Substitutions in a nanobody against an Mth938-like protein

The target was an Mth938-like domain-containing protein from Paracoccaceae.

Target sequence: MSLLTEANFGASLPIDGYGPGFFRVAGEVHYGNLWLMADQKGDWGGLDDFAALEALSGQIDLLFVGTGPQLAHLPKPLVDALEARGIMCEPMATPTAARSYNVLLSEGRRVGCALLAMPEKV

Starting nanobody, numbered sequentially along the chain: QVQLQESGGGLVQAGGSLRLSCAASGRTFGIVLMGWYRQAPGKEREFVATILRIGFALYADSVKGRFTISRDNAKNTVYLQMNSLKPEDTAVYYCAALDDSLDSGDNLRITRDYWGQGTQVTVSS

Folding the sequences together gives this model.
């Protein structure tokens, strides 16, 4: 039985897909870097933008950080700032972070993501 | 391709324990998370537990404190230790995995790429 081919996200904002320079989130196209959690989304200034992510304190326990086409290390100041607010950071390549976010979101977890967009040309 | 094979199911008395195993074989290098779902007769399949490659584990509220998920990366195997079993835990338990090497970017609402055949767990009162 294949009744679970697409997950149920309720009122939360899943990532439907992505391509060069964009994400599709719950039917809407978002250009550029992105943060998401539950039923909220916004622009993200990338790895130097702490403020957008610090505002998620108390709302999520785990943040997937999509670092682009390849896994990269997160700046220590960012990790320290988020851990001080009770948010565990998990760096991943952006495609992996997006899919991992959807999985845990569909399982009802307090999860967010902050994704660098995939490059426009390879 | 990845194949998932569950084992360890069976009949057990209420209050008892079982340990399920799920062995992944094939091209497993892209698996980023594995987990357990269950489906009781006449009910929808429901989440039980998930573990990330790095060892971070998540549980459904109904099993938290009684079940423990763990993984052995060398064997590409995840385990579900089920303690203090109740009749309501009776279900077919399915292993599932997410493989990021298959990502096309087109439909991320499909959250699991592989499913096992399932193993029956029956808890008698």
């Amino acid at each position: 039985m294949s009744l679970l081919t697409e997950a149920n996200f309720g009122a939360s904002l899943p990532i439907d897909g992505y391509g060069p320079g964009f994400f599709r989130v719950a039917g809407e196209v978002h250009y550029g870097n992105l943060w998401l959690m539950a039923d909220q989304k916004g622009d993200w200034g990338g790895l130097d933008d702490f403020a957008a992510l610090e505002a998620l304190s108390g709302q999520i326990d785990l943040l997937f950080v999509g670092t682009g086409p390849q896994l990269a290390h997160l700046p220590k100041p960012l990790v320290d700032a988020l851990e001080a607010r009770g948010i565990m950071c998990e760096p991943m390549a952006t495609p992996t972070a997006a899919r991992s976010y959807n999985v845990l979101l569909s399982e009802g977890r307090r999860v967010g993501c902050a994704l660098l967009a995939m490059p426009e040309k390879v | 391709q990845v194949q998932l094979q569950e084992s360890g199911g069976g009949l057990v008395q209420a209050g008892g324990s079982l340990r399920l195993s799920c062995a992944a074989s094939g091209r497993t290098f892209g698996i980023v998370l594995m987990g357990w779902y269950r489906q009781a007769p006449g009910k929808e399949r429901e989440f039980v537990a998930t573990i990330l490659r790095i060892g971070f584990a998540l549980y459904a509220d109904s099993v938290k404190g009684r079940f423990t998920i763990s993984r052995d990366n060398a064997k590409n195997t995840v385990y579900l230790q089920m303690n203090s079993l109740k009749p309501e835990d009776t279900a077919v338990y399915y292993c599932a995995a997410l493989d990021d090497s298959l990502d096309s970017g087109d439909n991320l609402r499909i959250t699991r790429d592989y499913w096992g055949q399932g193993t029956q767990v029956t808890v008698s009162s």

All structures, and every verdict on whether binding rose, fell or held steady, were computed rather than measured.

With the starting nanobody as the template, the first step was L108G in CDR3. Leu108 lay against the target's Ile15, Tyr18, Ala98 and Arg99, and its backbone hydrogen-bonded to Asp16 and Asn102. The binder with L108G was expected to bind less avidly than the template. Glycine only grazed Ile15, Asp16 and Asn102, and the nanobody shifted, suggesting that the leucine anchored this loop.

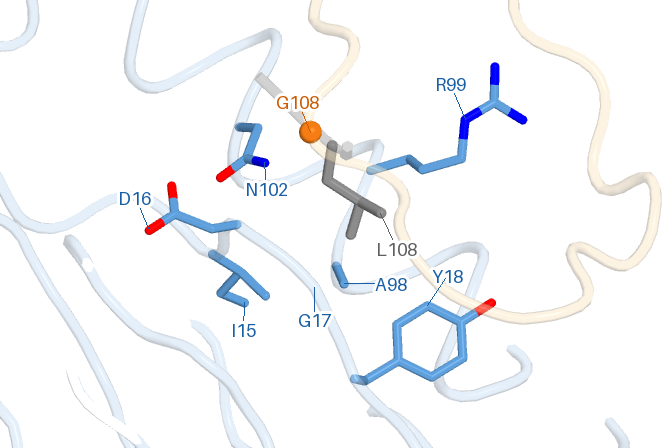
L108G, with the old side chain in gray, the new in orange and target residues, including Ile15, Tyr18 and Arg99, in blue. These views use one predicted model apiece and draw its polar contacts as dashes; only those that persist from model to model count as bonds in the text.

G105Y replaced a CDR3 glycine whose backbone hydrogen-bonded to that of the target's Tyr18. Given this substitution, the binder was predicted to bind worse. It could not be placed reliably on the target, perhaps because the loop had no room for a large aromatic ring here.

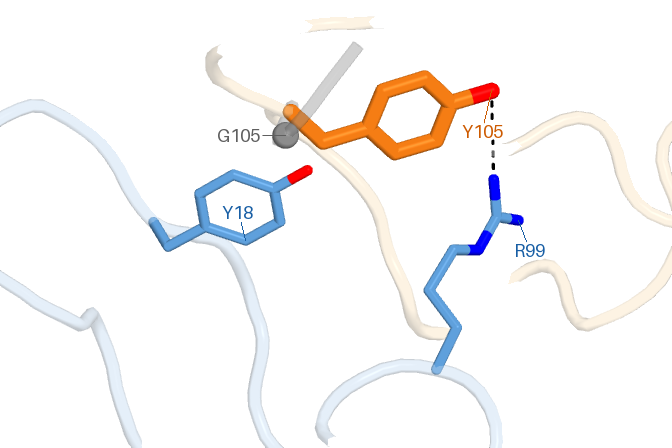
G105Y with target residues Tyr18 and Arg99.

In CDR2, T50Y changed a threonine that hydrogen-bonded to the target's Glu107. In the calculations, it appeared to compromise binding severely. No dependable binding geometry emerged, and tyrosine may have been too large for the space.

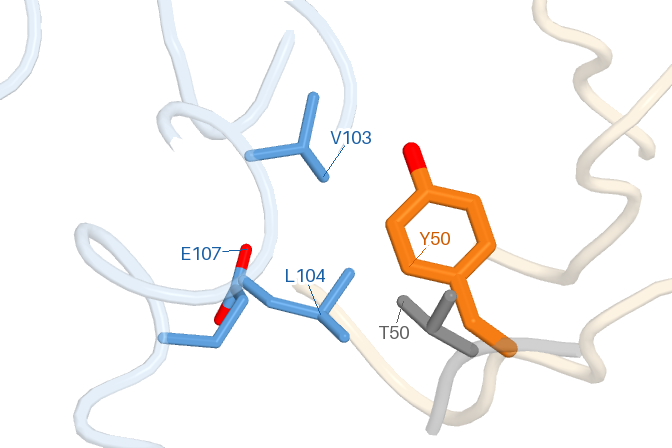
T50Y with target residues Val103, Leu104 and Glu107.

L98Q put a polar amide in place of a CDR3 leucine that rested on the target's Arg99. Predicted binding after this step was worse than that of the template. Gln98 still touched Arg99, but contacts changed around it: the binder gained hydrogen bonds to the target's Leu3 and Thr5 and lost others to Arg99 and Glu6. Leucine probably better suited the hydrocarbon stem of the arginine.

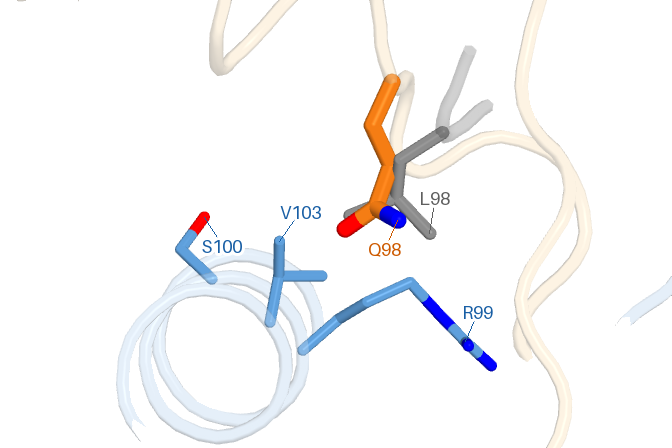
L98Q with target residues Arg99, Ser100 and Val103.

R109Y altered the binder's Arg109 in CDR3, which formed a salt bridge with the target's Asp16, leaned on Glu6 and Phe9, and shared a backbone hydrogen bond with Ala7. In the model, this left the binder far worse at binding. The complex was too uncertain to interpret, but a neutral tyrosine could not have supplied the charge pairing.

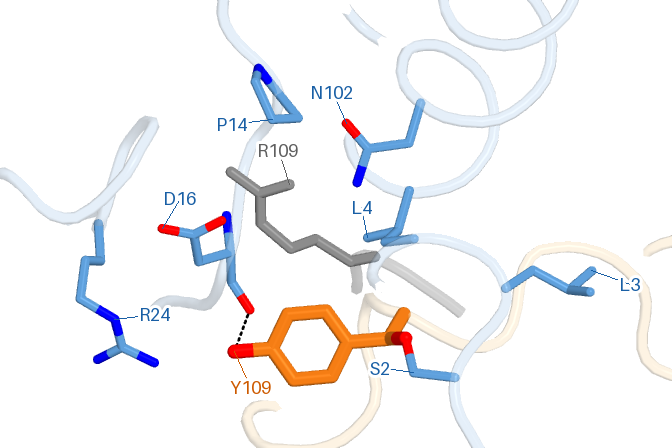
R109Y with target residues including Pro14, Asp16 and Asn102.

R112E reversed the charge of a CDR3 arginine that was salt-bridged to the target's Glu107. Assessed against the target, the variant showed a loss in predicted affinity. Glu112 merely brushed the target's Leu4 and Val103. The bridge was gone, and the two glutamates may have repelled each other.

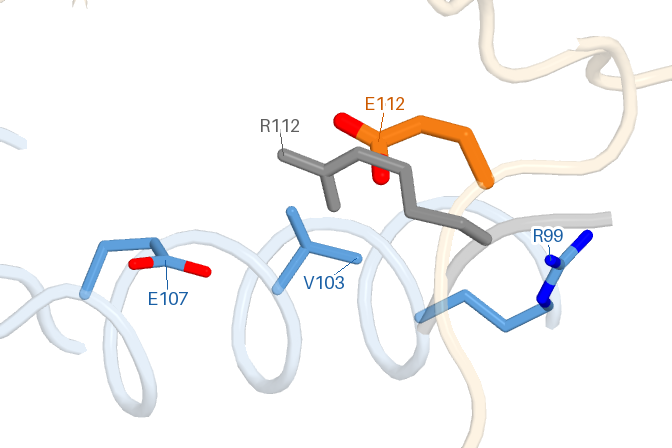
R112E with target residues Arg99, Val103 and Glu107.

R109W returned to the binder arginine that paired with the target's Asp16. The binder with tryptophan was expected to bind less avidly than the template. Trp109 kept the backbone bond to the target's Ala7 and lay against Glu6 and Asp16, but lacked the salt bridge and the Phe9 contact. Both aromatic replacements thus pointed to a need for positive charge, although the contacts did not explain why tyrosine cost more.

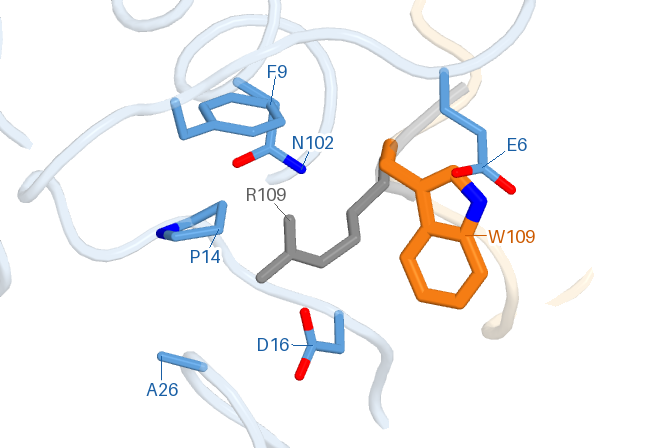
R109W with target residues including Glu6, Phe9 and Asp16.

D113E added one methylene group to a CDR3 aspartate that formed a salt bridge with the target's Arg99. Given this substitution, the binder was predicted to bind far worse, and no trustworthy arrangement of the complex was found. Since the charge was unchanged, the reach of the carboxylate probably mattered. A chemically conservative substitution can still disturb the geometry.

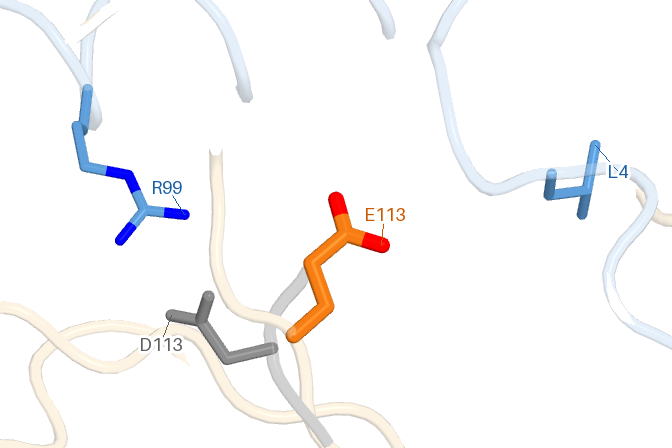
D113E, laid onto the template's pose, with target residues Leu4 and Arg99.

G105P revisited the CDR3 glycine bonded to the backbone of the target's Tyr18. In the calculations, it appeared to boost binding, and the variant became the template. Pro105 kept the hydrogen bond and also pressed against Tyr18, while the binder's Asp103 stopped packing against the target's Arg99. Proline's compact ring may have added contact and stiffened the loop where tyrosine was too bulky.

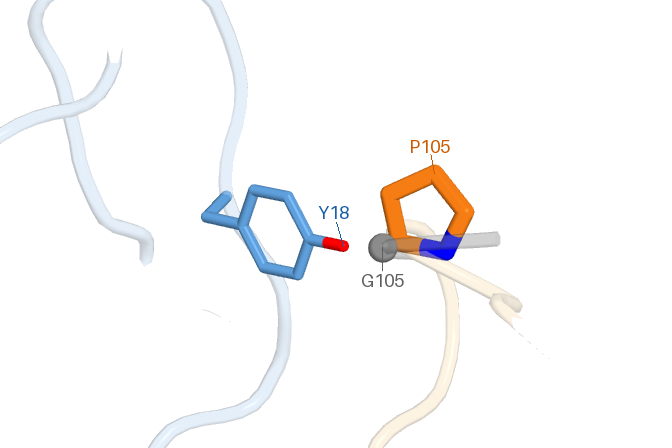
G105P with target residue Tyr18.

On this template, L52H replaced a CDR2 leucine that sat against the target's Phe64. Predicted binding after the change was far worse than that of the template. The model gave no reliable placement, but a polar imidazole plausibly made a poor partner for this hydrophobic part of a target strand.

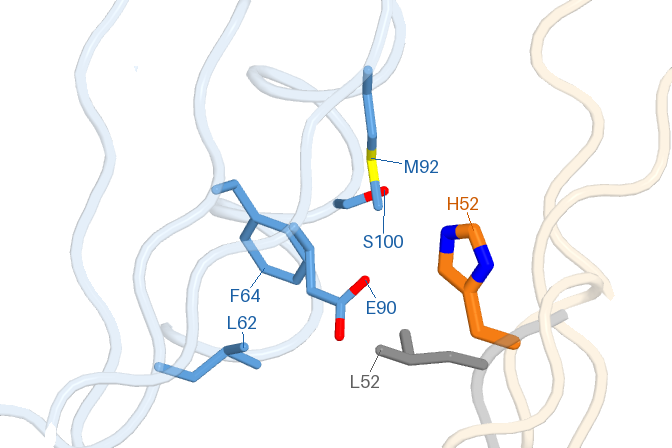
L52H with target residues including Leu62, Phe64 and Glu90.

L98F enlarged the binder's Leu98, which now touched both Arg99 and Val103 of the target. In the model, this left the binder worse at binding. Phe98 kept only the Val103 contact, and Arg99 lost its hydrogen bond to the binder's Asp99 and its salt bridge to Asp113. New contacts with the target's Leu4, Thr5 and Leu104 apparently did not compensate. Together with L98Q, this suggested that shape mattered here as well as hydrophobicity.

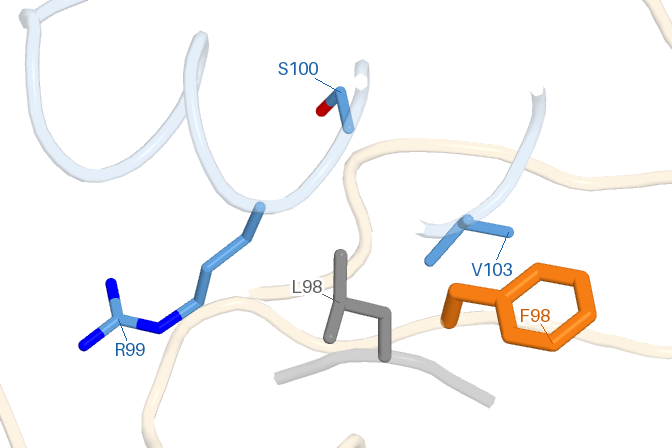
L98F with target residues Arg99, Ser100 and Val103.

I54S exchanged a CDR2 isoleucine that rested against the target's Glu90. Assessed against the target, the variant showed a gain in predicted affinity, and I54S joined G105P in the template. Ser54 hydrogen-bonded to Glu90. A small hydroxyl group was probably a better neighbor for the carboxylate than a branched hydrocarbon.

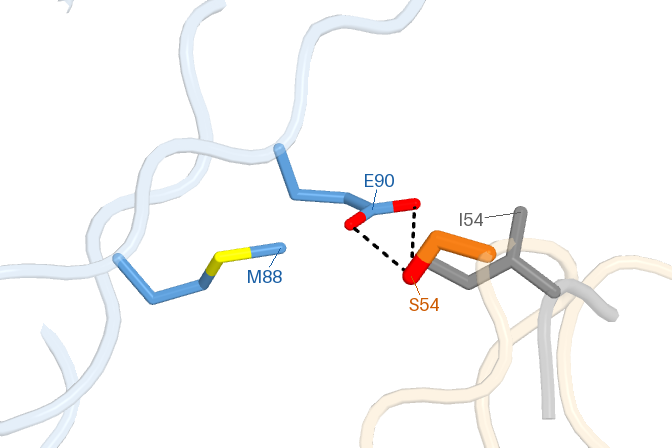
I54S with target residues Met88 and Glu90.

D103V removed a charge from CDR3. In the current template, Asp103 touched the target's Pro95, hydrogen-bonded to Thr96 and formed a salt bridge with Arg99. The binder with D103V was expected to bind more avidly than the template, and took its place. The valine nestled against Pro95 and Arg99, while the binder's Arg109 gained a salt bridge to the target's Glu6 and its Thr111 gained hydrogen bonds to the target's Thr5. The benefit may have come from these distant adjustments, or from avoiding the cost of stripping water from an aspartate.

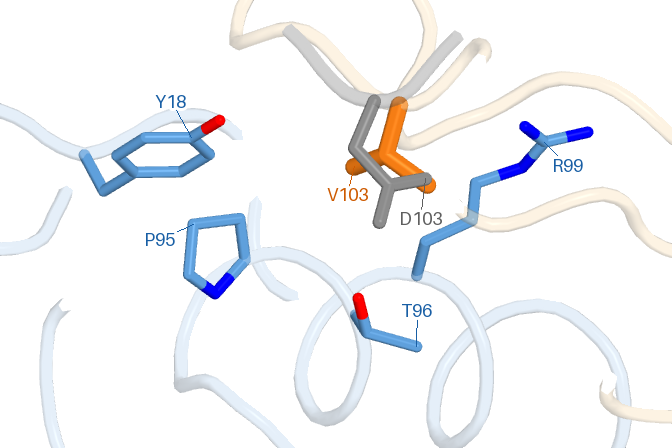
D103V with target residues Tyr18, Pro95, Thr96 and Arg99.

S104M lengthened a CDR3 serine that only skimmed the target's Tyr18. Given this substitution, the binder was predicted to bind about the same, and the template was kept. Methionine made equally little contact, suggesting that this position lay at the fringe of the interface.

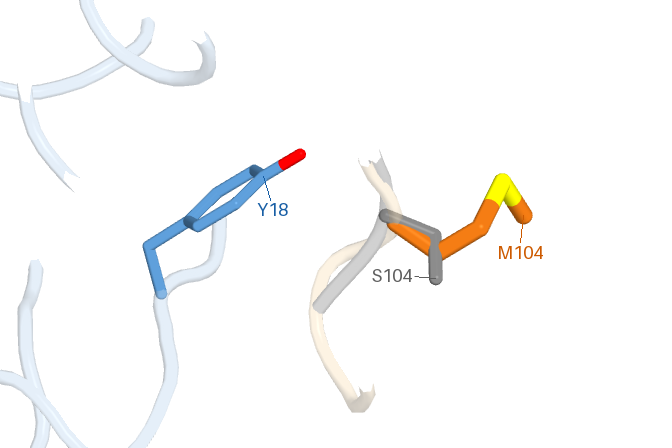
S104M with target residue Tyr18.

D100H changed a CDR3 aspartate lying against the target's Thr96. In the calculations, it appeared roughly neutral and was not carried forward. Histidine made the same contact, so the negative charge probably contributed little.

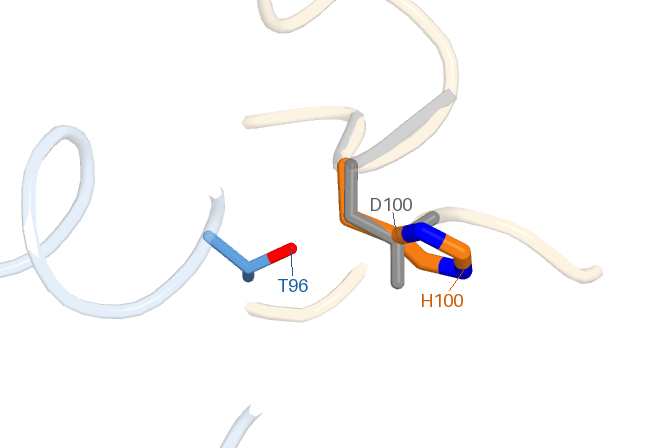
D100H with target residue Thr96.

T50V swapped the hydroxyl of the binder's Thr50 for a methyl group. In this template, the threonine no longer bonded to the target's Glu107 and just grazed Leu104. Predicted binding after T50V was worse than that of the template. Val50 packed against Leu104, but among other shifts, the binder's Leu33 lost its own contact there and its Arg109 lost the bridge to the target's Glu6. With tyrosine also disfavored, the position seemed to prefer a side chain both small and polar.

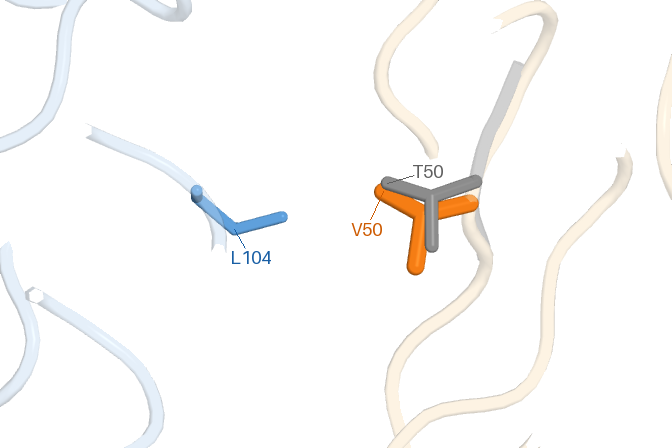
T50V with target residue Leu104.

The best design overall carried I54S, D103V and G105P. It was predicted to bind far better than the starting nanobody, and its interface was modelled with confidence.

Final sequence: QVQLQESGGGLVQAGGSLRLSCAASGRTFGIVLMGWYRQAPGKEREFVATILRSGFALYADSVKGRFTISRDNAKNTVYLQMNSLKPEDTAVYYCAALDDSLVSPDNLRITRDYWGQGTQVTVSS

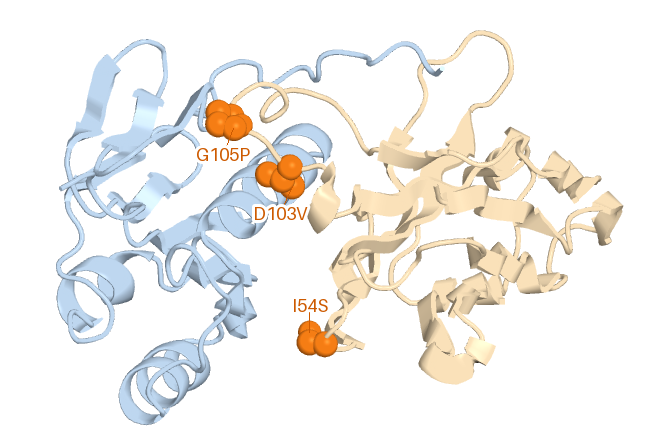
The final complex, with the target in pale blue, the binder in pale orange and the side chains that differ from the start as orange spheres.

The predictions favored a binder whose CDR3 carried much of the interface through matched charges: Arg109 facing the target's Asp16 and Glu6, Arg112 facing its Glu107, and the short Asp113 facing its Arg99. They also favored leucines at binder positions 98, against the target helix bearing Arg99, 108, against Ile15 and Tyr18, and 52, near Leu62 and Phe64. The binder's Tyr37, Phe47 and Phe56 added aromatic contacts but were never varied.

Elsewhere in the binder, the preferred side chains were compact: proline at 105 beside the target's Tyr18, valine at 103 beside Pro95, serine at 54 as a hydrogen-bond partner for Glu90, and threonine at 50. Positions 100 and 104 each tolerated the one alternative tried. The predictions argued against large aromatics at 50, 98, 105 and 109, against making the interface leucines polar or cutting them down, and against altering the charge or reach of the salt-bridging residues at 109, 112 and 113.